Student: The target is a winged helix-turn-helix domain-containing protein from Enterococcus faecium: MQGLVSKKQSGRPSRLTDEQEAELVQIVAYHTPEEVGFKSRANWTLAIVCDLILREWSYGYTQKGVADLLHRLGLS

The starting design is an 86-residue minibinder: MRAVLEDIYRRVKRLDRGAIIRVRLSPDGEQVTVKVWARSRRSGAPVFLAIVVLEVGGSPREIERRVRRFIEIARYQLRRLRRAEQ

Structure prediction before any mutation:
Amino acid sequence: MQGLVSKKQSGRPSRLTDEQEAELVQIVAYHTPEEVGFKSRANWTLAIVCDLILREWSYGYTQKGVADLLHRLGLS
Amino acid sequence: MRAVLEDIYRRVKRLDRGAIIRVRLSPDGEQVTVKVWARSRRSGAPVFLAIVVLEVGGSPREIERRVRRFIEIARYQLRRLRRAEQ
């Protein structure tokens, strides 16, 4: 059963803006997790990207949400 | 850490005098995050170049390694931006 899509008013974003998505793409493409403060982590995982997004921009993405985001942005 | 940030500022401004530098200390005081943008010549909008996270109290050798990498990435992204603007 397809659920109703929530209609959200603009003004208070609940997800990354276009500029923040571009920043995320650059970070994931050109930096390791260790380089950006995730000690002893050499490779990006969905969990680490979730933590990065929360730390940098205060959005609580799920791992599925991150997977969908990265797929849309051409990184998966 | 102040001398490190001054060195970063100088090296970034040598790449692009109009570069935007933001510095953030982590809530626990253990990490400093530095981000850099350049402005698009076409739109004036900030374009993200690079990030580095430095440990407060980290060894000078490790800090220099991270700063050098950060500047290399910033330079690469800046050149990519300027080429796209021609």
């Amino acid at each position: 059963m397809q659920g109703l899509v929530s209609k959200k008013q603009s003004g208070r974003p609940s997800r990354l803006t276009d500029e923040q998505e571009a920043e995320l793409v650059q970070i994931v493409a050109y930096h390791t997790p260790e380089e950006v403060g995730f000690k002893s982590r050499a490779n990006w995982t969905l969990a680490i990207v979730c933590d990065l997004i929360l730390r940098e921009w205060s959005y609580g993405y799920t791992q599925k949400g991150v997977a969908d985001l990265l797929h849309r942005l051409g990184l998966s | 850490m102040r001398a490190v940030l001054e060195d970063i500022y100088r090296r970034v401004k040598r790449l692009d005098r109009g570069a935007i530098i933001r510095v953030r200390l982590s809530p626990d005081g253990e990490q400093v995050t530095v981000k850099v943008w350049a402005r698009s010549r076409r739109s004036g909008a900030p374009v993200f170049l690079a990030i580095v996270v430095l440990e407060v109290g980290g060894s000078p050798r490790e800090i220099e390694r991270r700063v050098r990498r950060f500047i290399e990435i910033a330079r690469y992204q800046l050149r990519r931006l300027r080429r796209a603007e021609q």

How does it sit?

Tutor: All structures and binding effects here come from evaluating computer models, not from measurement. The binder's third strand lays Phe48, Ile51 and Val53 along the target, from Glu23 to Gly37. Its second helix covers target Tyr30. Binder Arg24, Lys35, Arg66 and Arg69 form salt bridges with target glutamates.

Student: How does affinity change with Lys35→Tyr/Glu55→Trp/Arg80→Trp?

Tutor: Predicted affinity falls sharply. Tyr35 hydrogen-bonds to target Glu56 but gives up lysine's salt bridges to it and Glu23. Trp80 loses the hydrogen bond to target Tyr30. Trp55's new packing on target Lys39 apparently cannot compensate.

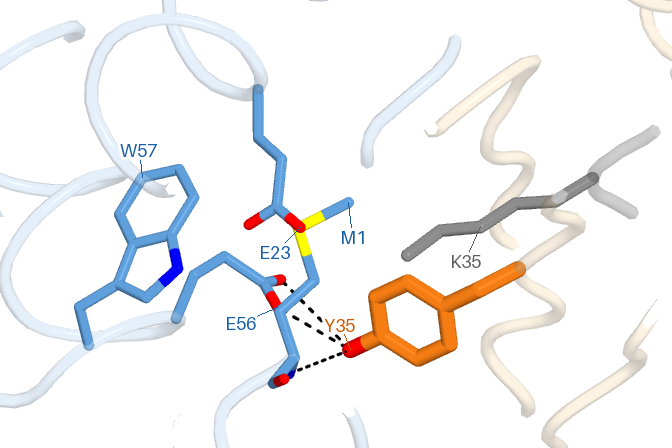
Lys35→Tyr near target Met1, Glu23 and Glu56, with the old side chain gray, the new orange and the target blue. Here and below, any dashes link polar atoms that lie close in one sampled model; the text goes by what most predictions agree on, which may be fewer bonds.

Student: Does Lys35→Arg/Glu55→Asn/Gln77→Lys match the current lead, still the starting design?

Tutor: It falls short in predicted binding. Arg35 keeps both salt bridges and Lys77 hydrogen-bonds to target Gln26, but binder Gln31 and Leu49 lose hydrogen bonds, which may explain the decline.

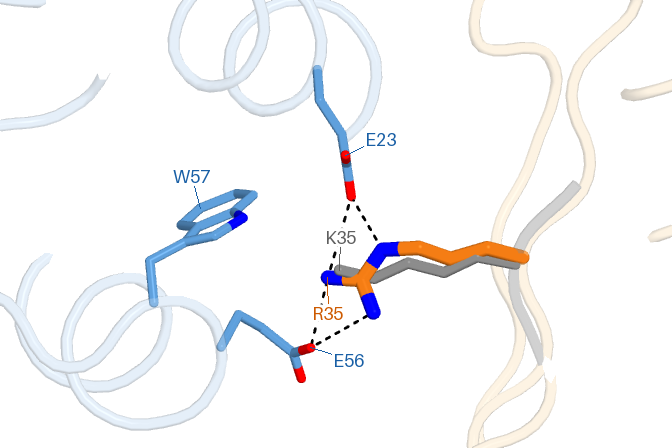
Lys35→Arg near target Glu23, Glu56 and Trp57.

Student: Does Ile51→Met make the association less stable?

Tutor: No, it is predicted to become more stable, and this becomes the current lead. Met51 still packs against target Ile27 and Val36, and its backbone now hydrogen-bonds to target His31. An unbranched, flexible side chain may let the strand settle better.

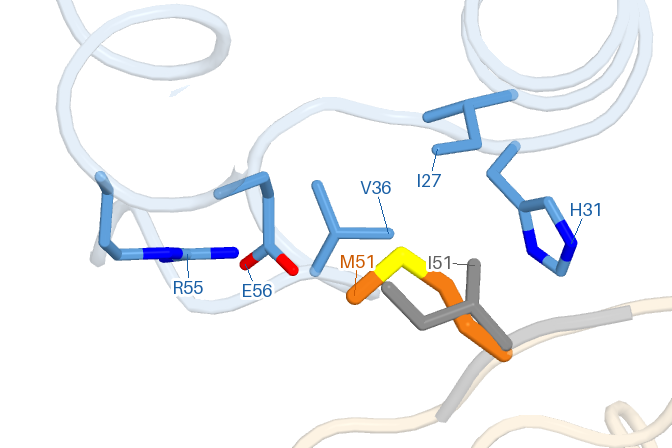
Ile51→Met near target Ile27, His31 and Val36.

Student: What does Phe48→Thr/Val53→His/Ile73→Asn do to affinity?

Tutor: Predicted affinity plunges, and no reliable pose emerges. Three nonpolar residues turn polar together, plausibly weakening the packing around target Ile27, Val36 and Tyr30.

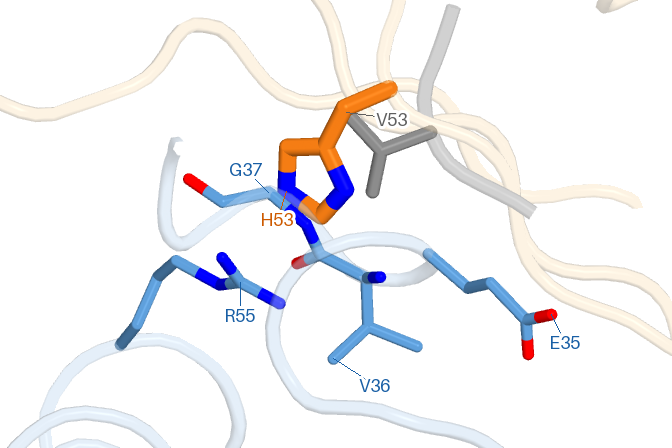
Val53→His near target Glu35, Val36 and Gly37.

Student: How does Lys35→Tyr/Phe48→Asn/Ala50→Leu compare?

Tutor: It falls far short in predicted binding, with an uncertain placement. It removes position 35's charge and position 48's ring while enlarging a marginal contact at 50. Their effects cannot be separated.

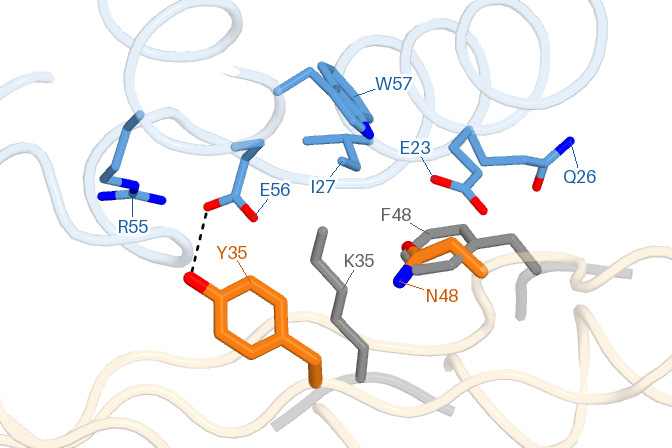
Lys35→Tyr/Phe48→Asn near target Glu23, Gln26, Ile27 and Glu56.

Student: Is Arg24→Val/Arg65→Thr/Arg69→Met destabilizing?

Tutor: Yes, strongly so in the model. Arg24's salt bridge to target Glu56 and Arg69's to target Glu35 disappear, while Arg65 only grazed the target. Removing three positive charges probably suits this acidic surface poorly.

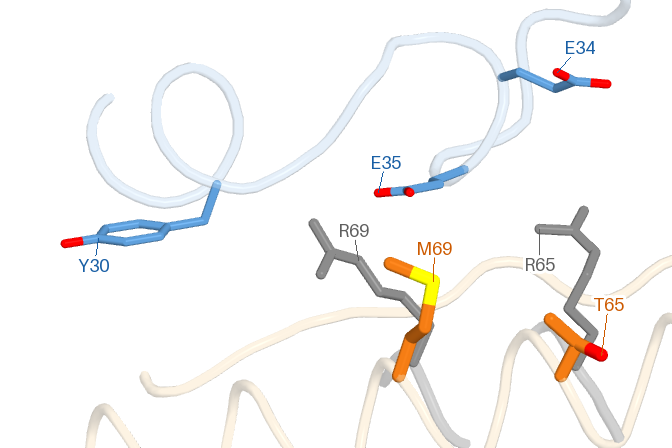
Arg69→Met/Arg65→Thr near target Tyr30, Glu34 and Glu35.

Student: And affinity with Phe48→Asp/Leu49→Val/Gln77→His?

Tutor: Predicted affinity drops steeply, leaving no trustworthy pose. Asp48 might be repelled by target Glu23, where phenylalanine packed, though both other mutations also alter contacts with target Gln26.

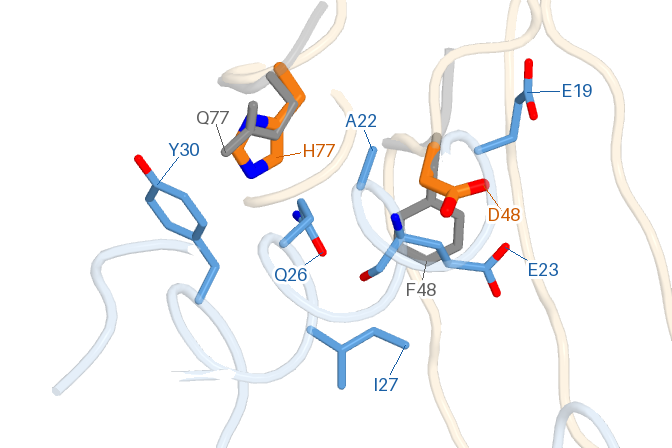
Phe48→Asp/Gln77→His laid onto the earlier design's pose, near target Glu23, Gln26, Ile27 and Tyr30.

Student: Does Lys35→Arg/Ala50→Glu/Met51→Ala keep pace with the current lead?

Tutor: It lags far behind in predicted binding, and its position is unresolved. Alanine is probably too short to replace methionine against target Ile27 and Val36, and Glu50 brings negative charge to an acidic surface.

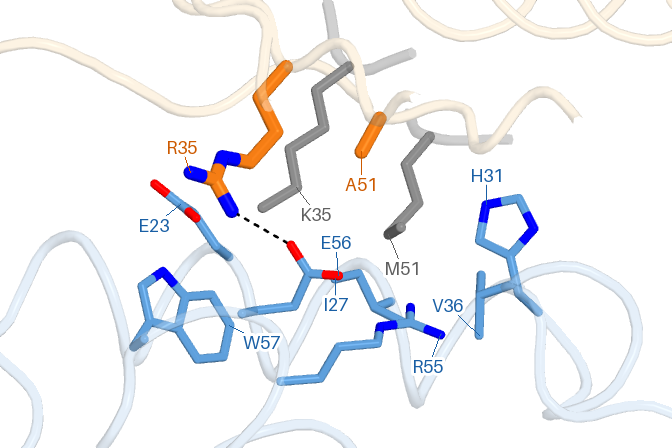
Lys35→Arg/Met51→Ala near target Glu23, Ile27, Val36 and Glu56.

Student: Does Lys35→Met/Glu62→Asp/Arg69→Thr loosen the complex?

Tutor: Yes, the modelled association is much less stable. Salt bridges to target Glu23, Glu56 and Glu35 vanish. Asp62 no longer crowds the like-charged target Glu34, but that seems small compensation.

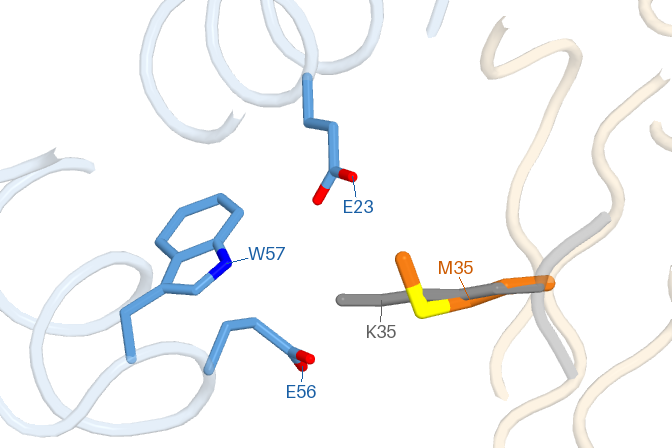
Lys35→Met near target Glu23, Glu56 and Trp57.

Student: Where does Gln31→Val/Phe48→Trp/Arg66→Thr take affinity?

Tutor: Far lower in the prediction, without a dependable pose. Tryptophan may be too bulky against target Gln26 and Ile27, and threonine cannot reproduce Arg66's salt bridge to target Glu34. Neither is tested alone.

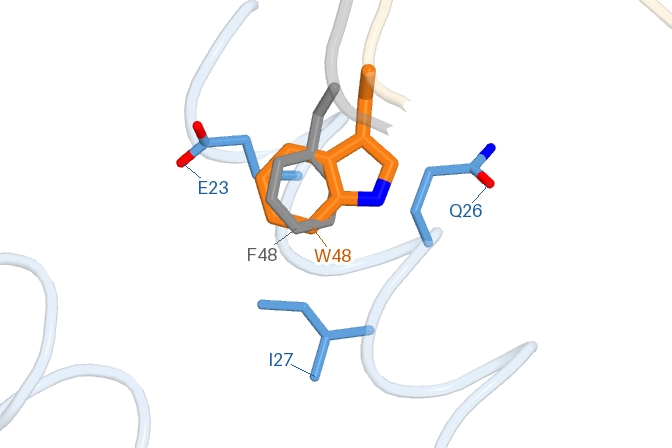
Phe48→Trp near target Glu23, Gln26 and Ile27.

Student: How does Arg66→Lys/Ile73→Lys/Gln77→Met measure up?

Tutor: It exceeds the current lead in predicted binding and replaces it. Lys73 preserves isoleucine's packing on target Tyr30 and His31 while adding a salt bridge to Glu35, as a long chain with a charged tip can. Lys66 still pairs with target Glu34, and Met77 keeps glutamine's packing. The gain belongs to the set.

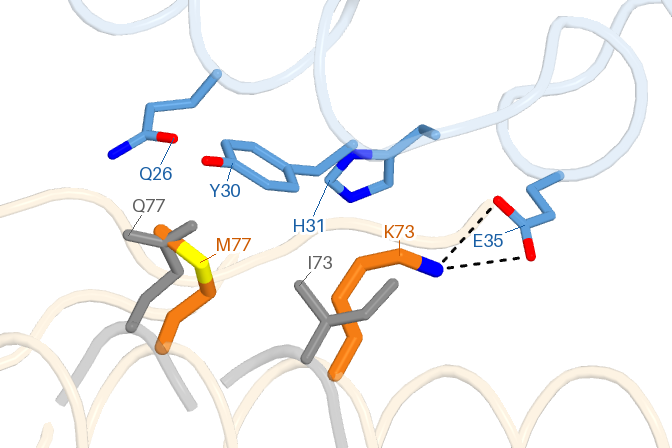
Ile73→Lys/Gln77→Met near target Gln26, Tyr30, His31 and Glu35.

Student: Is the association less stable with Trp37→Lys/Ala50→Gln/Arg69→Asn?

Tutor: Yes, predicted stability falls greatly. Lys37 gains salt bridges to target Glu19 and Glu23, and Gln50 hydrogen-bonds to target His31. However, Asn69 makes no lasting contact, and binder Met51 loses its Ile27 packing and His31 hydrogen bond. The new polar contacts may come at the expense of the strand's fit.

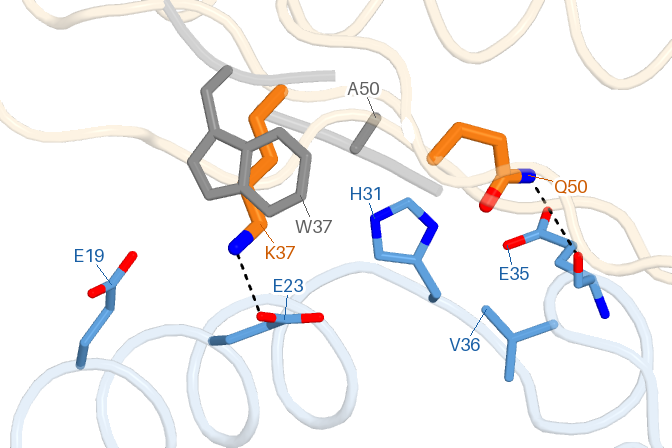
Ala50→Gln/Trp37→Lys near target Glu19, Glu23 and His31.

Student: What happens to affinity with Lys66→Arg alone?

Tutor: Predicted affinity falls. Both residues bond to target Glu34, but arginine lacks lysine's packing on target Glu35, and binder Gln31 loses a hydrogen bond. Equal charge does not ensure equal fit.

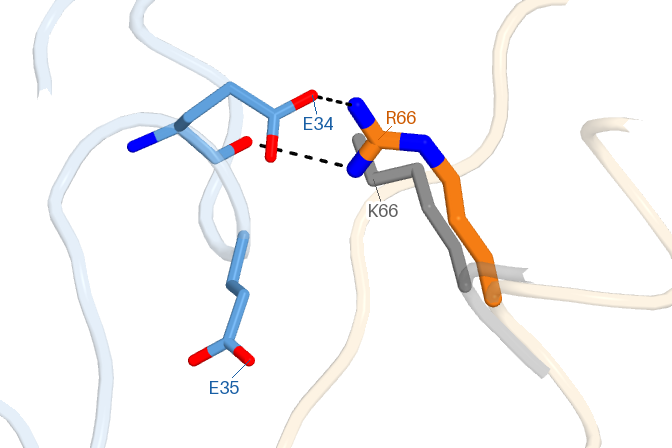
Lys66→Arg near target Glu34 and Glu35.

Student: Where does Phe48→Ser/Glu55→Asp/Lys73→Met stand?

Tutor: It roughly retains the predicted binding, and the current lead stays. Ser48 loses contact with target Ile27, Asp55 retreats from target Lys39, and Met73 packs without a salt bridge. Binder Met51 gains packing on target Glu56, but the contacts hardly explain this tolerance. Neither the ring at 48 nor the charge at 73 appears indispensable.

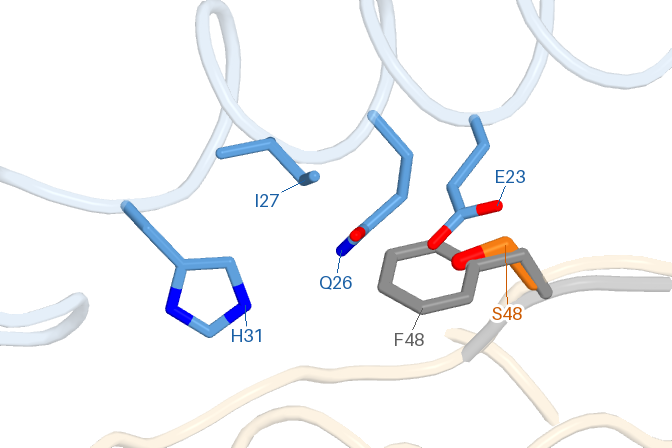
Phe48→Ser near target Glu23, Gln26, Ile27 and His31.

Student: Does Phe48→Tyr weaken the association?

Tutor: Yes, the prediction is far weaker. The ring keeps its packing and gains a hydrogen bond to target His31, yet binder Lys66 loses its packing on target Glu35 and its hydrogen bond to Glu34, and Lys73 stops packing on Tyr30. Accommodating the hydroxyl may shift the binder's helix.

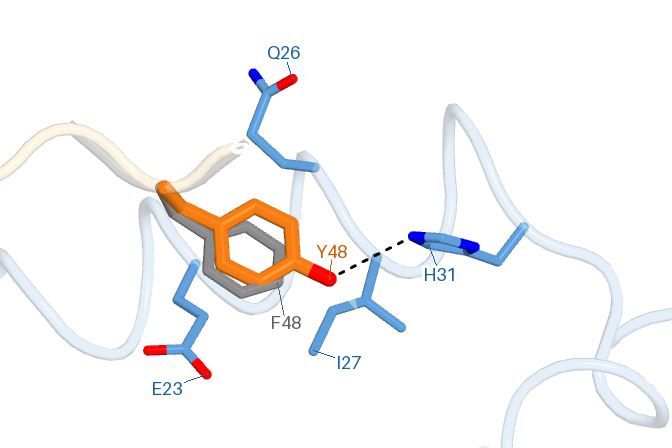
Phe48→Tyr near target Glu23, Gln26, Ile27 and His31.

Student: How does affinity respond to Ala45→Arg/Leu49→Ile/Lys66→Glu?

Tutor: Predicted affinity rises, making this the current lead. Ile49's backbone hydrogen-bonds to target His31 in place of Met51's, and binder Phe48 now packs there too. Glu66 lets go of target Glu34, but binder Arg69 takes over that salt bridge. Arg45 makes no stable contact. The rearrangement may explain the gain, though no single mutation can be credited.

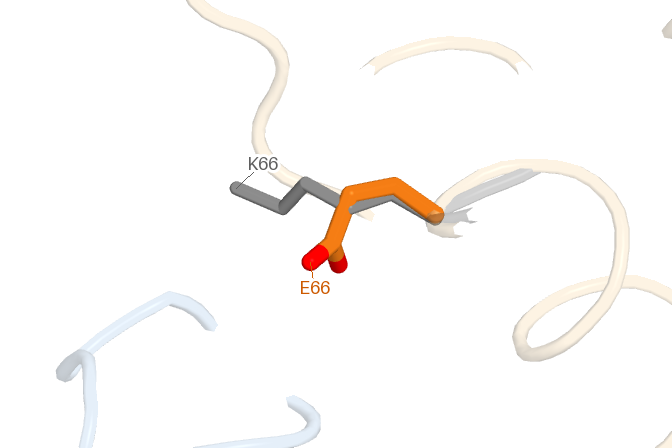
Lys66→Glu, with the old binder laid onto the new pose and no target residue close enough to draw.

Student: Which design is best overall?

Tutor: That last one, with a confidently modelled interface and far better predicted binding than the start. It carries Ala45→Arg/Leu49→Ile/Ile51→Met/Arg66→Glu/Ile73→Lys/Gln77→Met: MRAVLEDIYRRVKRLDRGAIIRVRLSPDGEQVTVKVWARSRRSGRPVFIAMVVLEVGGSPREIEREVRRFIEKARYMLRRLRRAEQ

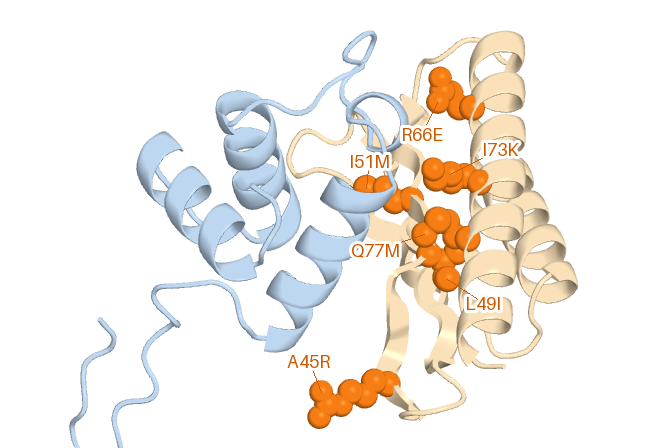
The final complex, target pale blue and binder pale orange, with side chains that differ from the start as orange spheres.

Student: So what does this target want?

Tutor: The predictions favor a closely fitted strand flanked by positive charges. On the strand, they favor methionine at 51 against target Val36, valine at 53 beside Gly37, and a backbone hydrogen bond to His31. Phenylalanine suits 48, although serine is tolerated in one combination.

Around the strand, the best design pairs Arg24 and Lys35 with target Glu56, Lys35 also with Glu23, Arg69 with Glu34, and Lys73 with Glu35. Long side chains at 73, 77 and 80 surround target Tyr30. Position 66 need not be positive when Arg69 reaches Glu34.

The predictions argue against tyrosine at 48 and, less directly, against tryptophan there, larger residues at 50, or removing the charge at 35 or 69, since those come only in combinations. An added hydrogen bond or salt bridge seems worthwhile only when the surrounding fit survives.